# Mutating a minibinder against a phosphohistidine phosphatase

The target is a phosphohistidine phosphatase from Actinomycetota: MWAMATKTLIVLRHAKSSWQTTESDQRRPLSDRGERDAVAAGEILAGYDIDAVLASAATRVRLTWEGAQDGGAECENVRFAESIYHAWPGELLSMIQGFDEGTPTVVLIGHQPTLSELILSLAKANDLTEKVAKKFPTCGLAVLTFRGKWKNLGEGKATLTRFEIPRG

The starting binder is a helical protein of 78 residues: MSETEREYKRAFEEALEAFDRNPAEFKRELAEALERTKGKSYEERAEELIKILAKWFGGDPRVARFIFAHYVDDLLDD

Co-folded model of the target and the binder:
């Protein structure tokens, strides 16, 4: 039933973090700029019917999602996974391939360099992939689409249709 | 996961522990490099930060570049 449905994977890098605190890296919070940018990312995400959020458990990612909610992003199915903090692209892809076919729109929130490597692996080359390859900065937001099942997503199967760098 | 990927993941975990043990000195060196390189290109600034990472984390430039991208490259955002 969903076998040839369009799937949307939105890849969001956490917003700018603070370097002015003494927390461990995993607990490092957002900067003031990062908080505003997260809201701006949320304003973009508000235009999507988000079925699931898969996110790193790092504090800066949690706070990015909280800011995105302040900007209008909504999703009841949010999972924070410790393994995403230091995941490689193959590990992220395996998690994405596990989504139920009834969840056509998924947001992934994580860390560099893994996010840009994942995007560039999945997407067919185009002018937007050239921009991502040059720099995928904090709060960078990439939208990939493909037709088919999550479990069959792989190298070259998606199209990068949107690349935003929200700033608040 | 390849042997190279395991090596980089291990080096990343060690960098996190080292960062957490002595963040003030590490942050000071990064701040000095940011000031020293103000006005230079992103690439020039990134290379200076990567040199600091290589000094702190065992000298392998590929490992230092991975750590840069994960840990510190947001210092160069806008």
């Amino acid at each position: 039933m969903w076998a040839m449905a369009t799937k949307t994977l939105i890849v969001l890098r956490h917003a700018k973090s603070s370097w002015q605190t003494t927390e461990s890296d995993q607990r490092r919070p957002l900067s003031d700029r990062g908080e505003r940018d997260a809201v701006a990312a949320g304003e973009i995400l508000a235009g999507y019917d988000i079925d699931a959020v898969l996110a790193s458990a790092a504090t800066r990612v949690r706070l990015t999602w909280e800011g995105a909610q302040d900007g209008g992003a909504e999703c009841e199915n949010v999972r924070f996974a410790e393994s995403i903090y230091h995941a490689w692209p193959g590990e992220l892809l395996s998690m994405i391939q596990g989504f139920d076919e009834g969840t056509p729109t998924v947001v992934l929130i994580g860390h560099q360099p893994t996010l840009s490597e994942l995007i560039l692996s999945l997407a067919k080359a185009n002018d937007l992939t050239e921009k991502v390859a040059k720099k995928f900065p904090t709060c960078g937001l990439a939208v990939l689409t493909f037709r088919g099942k999550w479990k069959n997503l792989g190298e070259g199967k998606a199209t990068l249709t949107r690349f935003e760098i929200p700033r608040g | 996961m390849s042997e190279t990927e395991r090596e980089y993941k291990r080096a990343f975990e060690e960098a996190l522990e080292a960062f957490d043990r002595n963040p003030a000195e590490f942050k000071r060196e990064l701040a000095e490099a940011l000031e020293r390189t103000k006005g230079k290109s992103y690439e020039e600034r990134a290379e200076e930060l990567i040199k600091i990472l290589a000094k702190w984390f065992g000298g392998d430039p590929r490992v230092a570049r991975f750590i840069f991208a994960h840990y510190v490259d947001d210092l160069l955002d806008d």

The site on the target combines exposed rings (Trp19, Tyr85, His86, Trp88, Pro113), basic residues (Arg13, Arg28, Arg33, Arg60, Lys135, Arg167) and acidic ones (Asp25, Glu91, Glu117). The binder meets it mainly through its first helix and residues 66 to 77.

All structures and outcomes here are predictions from a structural model, and none has been measured. Each design is made from, and compared with, the best design so far.

## Design 1: V72K + D77Y

Is V72K + D77Y affinity-enhancing, affinity-reducing or neutral?

Prediction: Strongly affinity-reducing.

The binder's Val72 rests on target Trp19, while its Asp77 pairs with target Lys135 and hydrogen-bonds to Thr138. The mutant has no reliable modelled placement, so its contacts are unknown. Adding a positive charge and removing a negative one plausibly suits this basic region poorly.

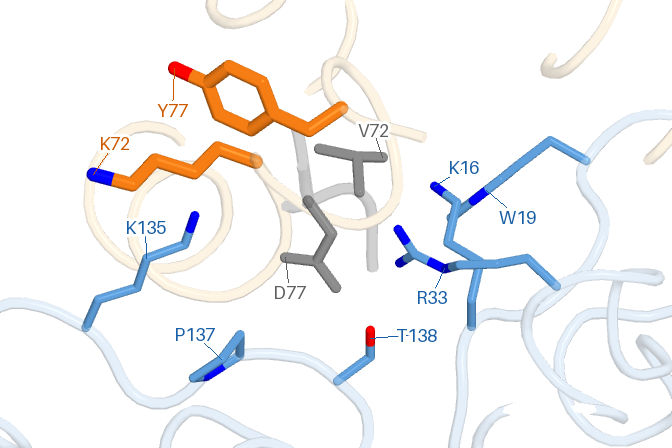
D77Y and V72K near target Trp19, Lys135 and Thr138, with old side chains in gray, new ones in orange and target residues in blue. Each close-up shows one of several predicted models, with close polar atoms joined by dashes; the discussion ignores those that don't recur across predictions.

## Design 2: F66R + A69D

Does F66R + A69D weaken or strengthen the binder's grip?

Prediction: It strengthens it greatly, and both mutations are kept.

In the binder's fourth helix, Phe66 lies against target Trp88 and Pro113. Arg66 preserves that packing and adds a hydrogen bond to Thr114 and a salt bridge to Glu117. Asp69 touches target Pro113, as alanine did, and also Gln112. Arginine's long stem and charged tip seem well matched to this patch, though the mutations are not tested separately.

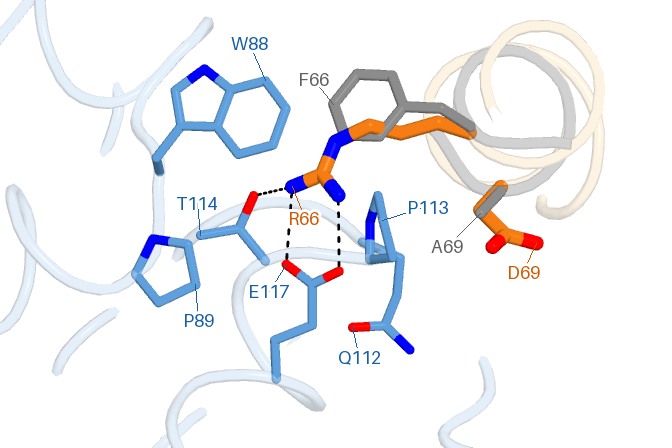
F66R and A69D beside target Trp88, Gln112, Pro113, Thr114 and Glu117.

## Design 3: Y8F + R66W

What is the binding outcome of Y8F + R66W?

Prediction: A reduction, so neither mutation is kept.

Phe8, in the binder's first helix, meets target Trp88 just as tyrosine does. Trp66 retains Pro113 but gives up arginine's contacts with target Trp88, Thr114 and Glu117, which is the likelier source of the loss.

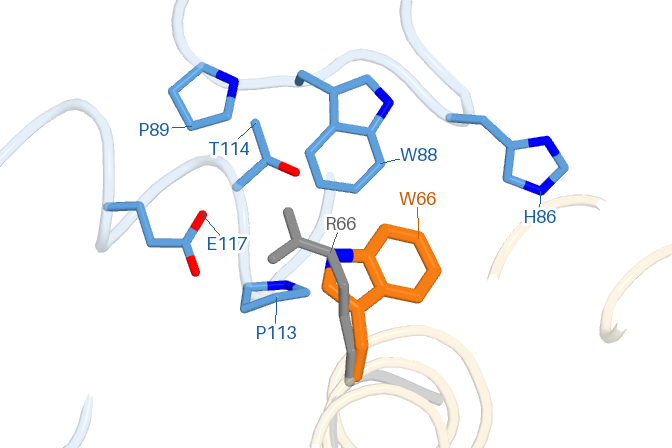
R66W among target Trp88, Pro113, Thr114 and Glu117.

## Design 4: H70F + D77E

Would H70F + D77E hurt the binder's grip?

Prediction: No, it would improve it, and this becomes the best design so far.

Binder Phe70 keeps histidine's packing against target Tyr85 and His111, without its hydrogen bond to the Gln112 backbone. In the binder's tail, Asp77 by now pairs with target Arg167 and bonds to Thr138. Glu77 does both and adds salt bridges to Arg13 and Arg33. Longer reach and a more hydrophobic ring may each contribute.

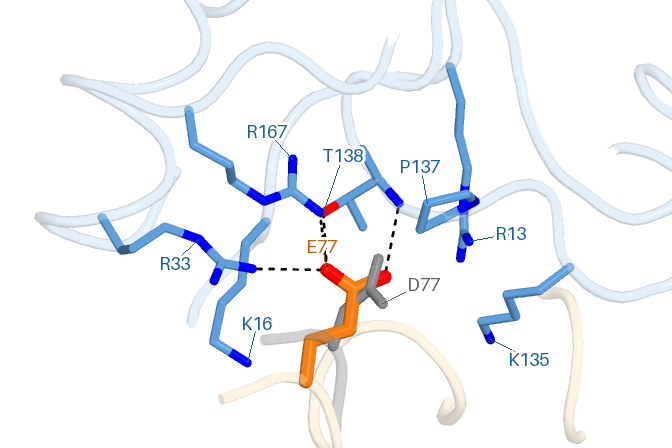
D77E with target Arg13, Arg33, Thr138 and Arg167.

## Design 5: D69W + Y71D

Would you expect D69W + Y71D to loosen the binder's hold?

Prediction: No, it tightens it, and both mutations carry forward.

Binder Trp69 stays on target Pro113, offering it a broad ring, and its backbone bonds to Arg13. In the adjoining loop, binder Tyr71 lies against target Asp25. Asp71 instead touches Trp19 and pairs with Arg28 and Arg60, although Asp25's like charge is close. Either mutation could account for the gain, which comes despite Glu77 losing its bridge to target Arg13.

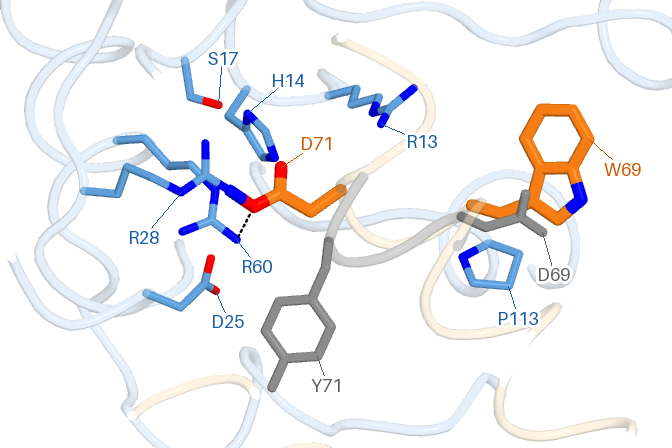
Y71D and D69W near target Arg13, Asp25, Arg28, Arg60 and Pro113.

## Design 6: E13S + D71A

How would you classify E13S + D71A: enhancing, reducing or neutral?

Prediction: About neutral, so the best design so far stands.

Binder Glu13 only grazes target His86, and serine makes no lasting contact. Ala71 trades the salt bridges to target Arg28 and Arg60 for a backbone hydrogen bond to Arg28. Those bridges therefore look dispensable, perhaps because alanine also escapes repulsion from Asp25.

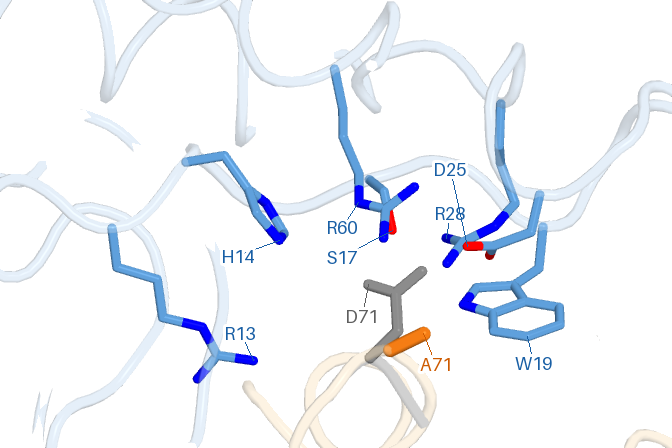
D71A beside target Trp19, Asp25, Arg28 and Arg60.

## Design 7: Y8M + K55R

Is the grip weaker or stronger with Y8M + K55R?

Prediction: Weaker, and the pair is dropped.

Binder Tyr8 sits against target Trp88, which Met8 scarcely reaches. Position 55, in the binder's third helix, has no consistent target contact as lysine or arginine. Losing the ring-to-ring contact is the more plausible cause.

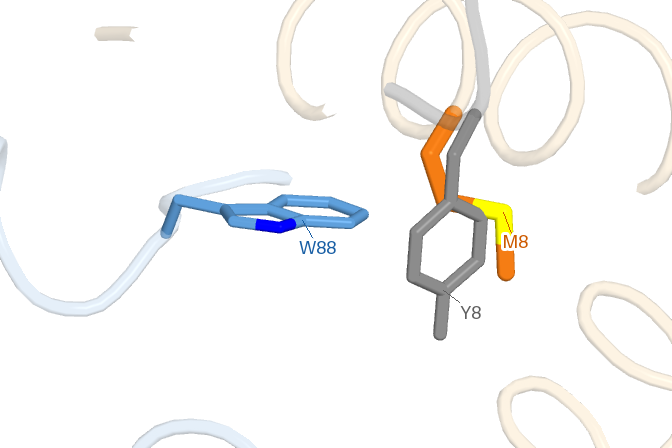
Y8M next to target Trp88.

## Design 8: K55R + W69D

What happens to binding with K55R + W69D?

Prediction: A large reduction, so both mutations are set aside.

Binder Arg55 again stays clear of the target. Asp69 keeps the backbone bond to target Arg13 but loses tryptophan's packing on Pro113. Farther off, binder Asp20 loses contacts with target Asp25. Aspartate at 69 belongs to earlier improved designs, so any penalty may depend on its neighbours, now including the acidic Asp71.

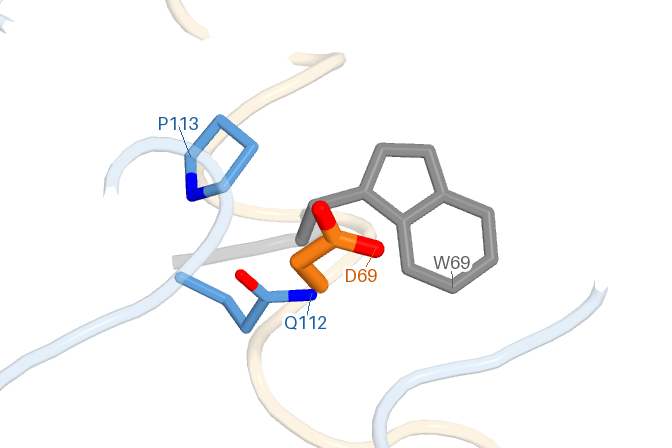
W69D near target Gln112 and Pro113.

## Design 9: W69D + V72A

Would W69D + V72A harm the binder's grip?

Prediction: Yes, it would weaken binding sharply, and neither mutation is kept.

Here binder Asp69 still touches target Pro113 but loses the backbone bond to Arg13. Ala72 remains on target Trp19, with less surface than valine. Two large losses sharing W69D suggest that the tryptophan matters in this setting, although neither isolates it.

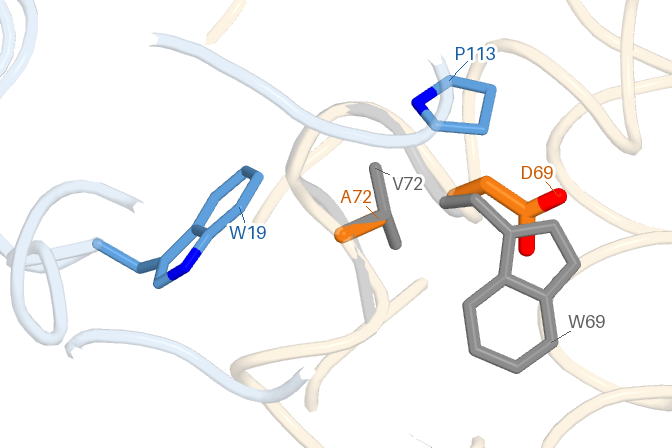
W69D and V72A with target Pro113 and Trp19.

## Design 10: Y8M + K27Q

Should Y8M + K27Q loosen the binder's hold?

Prediction: Yes, drastically, so the best design so far is unchanged.

Binder Tyr8 contacts target Trp88, and Lys27, in the second helix, hydrogen-bonds to the backbone of target Thr21. The mutant cannot be placed with confidence, so no new contacts explain the result. The loss exceeds that of Design 7, which shares Y8M, hinting that Lys27 contributes too.

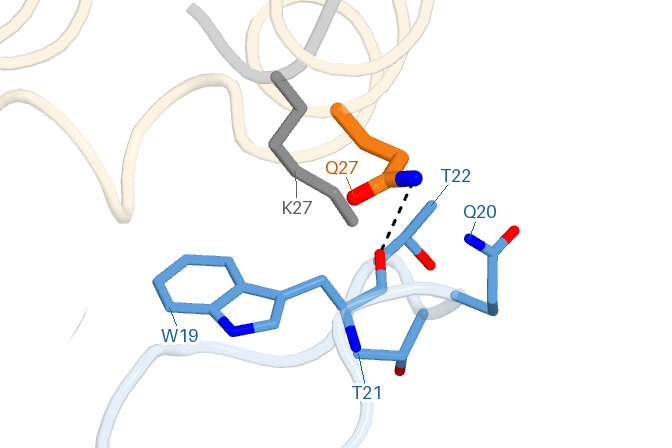
K27Q beside target Trp19, Gln20, Thr21 and Thr22.

## Design 11: F70L + V72L

Does F70L + V72L enhance affinity, reduce it or leave it alone?

Prediction: It reduces it greatly, and the pair is discarded.

Binder Leu70 loses phenylalanine's packing on target Tyr85 and His111 and only brushes Arg13, Gln112 and Pro113. Leu72 meets target Trp19 as valine does. Hydrophobicity alone seems insufficient at 70, where a flat ring may fit better.

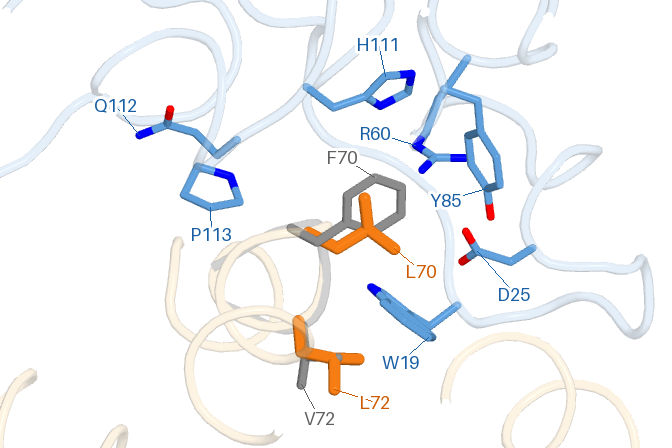
F70L and V72L among target Trp19, Tyr85, His111, Gln112 and Pro113.

## Design 12: D20Y + Y42F

Will D20Y + Y42F weaken or strengthen the grip?

Prediction: It weakens it greatly, so neither mutation carries forward.

Asp20, on the binder's first helix, hydrogen-bonds to the backbone of target Asp25 and Gln26, despite the nearby like charge. Tyr20 engages only Gln26. Binder position 42 skims target Lys135 with either ring, so the lost backbone bonds are the likelier explanation.

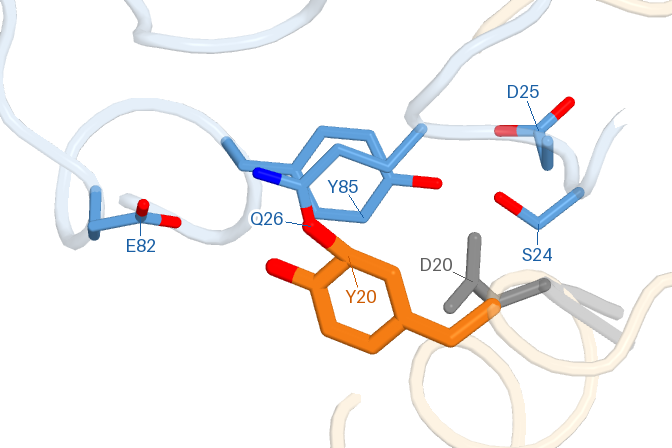
D20Y near target Ser24, Asp25 and Gln26.

## Design 13: D71Y + D73Q

What does D71Y + D73Q do to binding?

Prediction: It brings a large reduction, and both mutations are dropped.

Binder Tyr71 returns to target Asp25, giving up the salt bridges to Arg28 and Arg60. In the fifth helix, Gln73 replaces aspartate's salt bridge to target Arg13 with a hydrogen bond. Since alanine is tolerated at 71, the cost may come from tyrosine's bulk, the lost charge at 73, or removing both acids together.

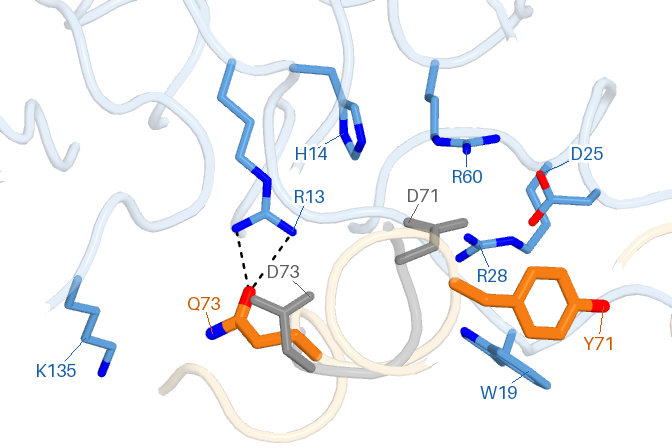
D71Y and D73Q with target Arg13, Asp25, Arg28 and Arg60.

## Design 14: K27R + D74S

Would K27R + D74S hurt the binder's grip?

Prediction: No, binding should hold roughly steady, and the best design so far stays.

Binder Arg27 keeps lysine's bond to the target Thr21 backbone and adds contacts with Glu23, Trp19 and the like-charged Arg28. Binder Ser74 retains aspartate's hydrogen bond to target Trp19 but loses Lys16, Ser17 and Thr138. Gains and losses may cancel, or both may be small.

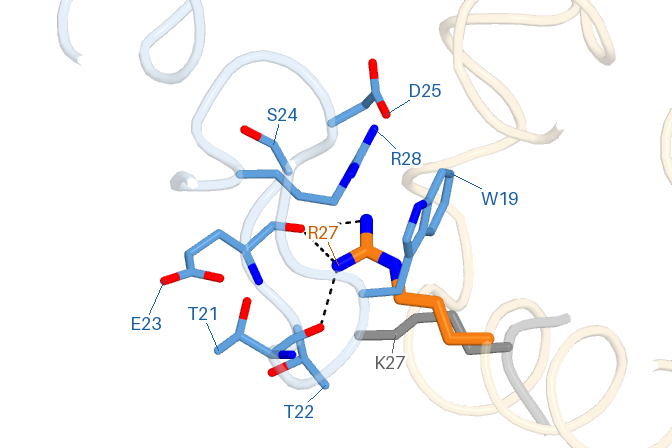
K27R among target Trp19, Thr21, Glu23 and Arg28.

## Design 15: L16I + F70D

Would you expect L16I + F70D to loosen the hold?

Prediction: Yes, it loosens considerably, and the pair is not kept.

Binder Ile16 leaves leucine's place against target Tyr85 and His86 for Asp25. Binder Asp70 also loses Tyr85, while gaining salt bridges to target Arg13 and Arg60 and hydrogen bonds to His14, His111 and Gln112. These may not repay the lost packing and the cost of stripping water from a charge.

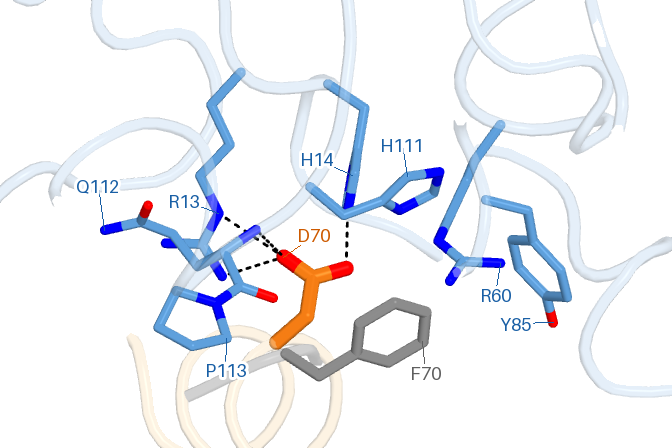
F70D among target Arg13, His14, Arg60, Tyr85 and His111.

## The resulting binder

Design 5 is the best overall, predicted to bind far better than the start, with a confidently modelled interface. It carries F66R + A69W + H70F + Y71D + D77E.

Its sequence is: MSETEREYKRAFEEALEAFDRNPAEFKRELAEALERTKGKSYEERAEELIKILAKWFGGDPRVARRIFWFDVDDLLED

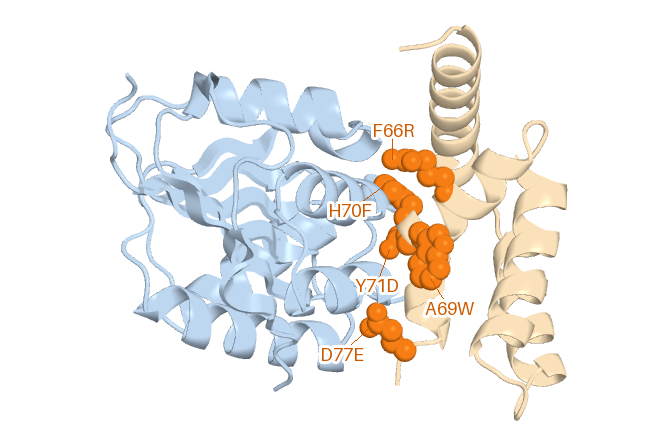
The whole final complex, with the target in pale blue, the binder in pale orange and side chains that differ from the start as orange spheres.

## What this target wants from a binder

Because the mutations come in pairs, single-position preferences are inferences. The predictions favor covering the target's rings: binder Tyr8 on Trp88, Leu16 on Tyr85 and His86, Trp69 on Pro113, Phe70 between Tyr85 and His111, and Val72 on Trp19.

They also favor well-placed polar groups: binder Arg66 reaching Glu117, Asp73 facing Arg13, Glu77 reaching Arg33 and Arg167, and Asp20 and a long basic residue at 27 bonding to the target's backbone. Position 71 appears to suit a small residue, charged or not, and serine is tolerated at 13 and 74 in the pairs tried.

The predictions argue against replacing the rings at 8, 69 and 70 with non-aromatic side chains, and against bulky aromatics at 20, 66, 71 and 77. Extra salt bridges alone do not ensure better predicted binding, especially when they displace packing.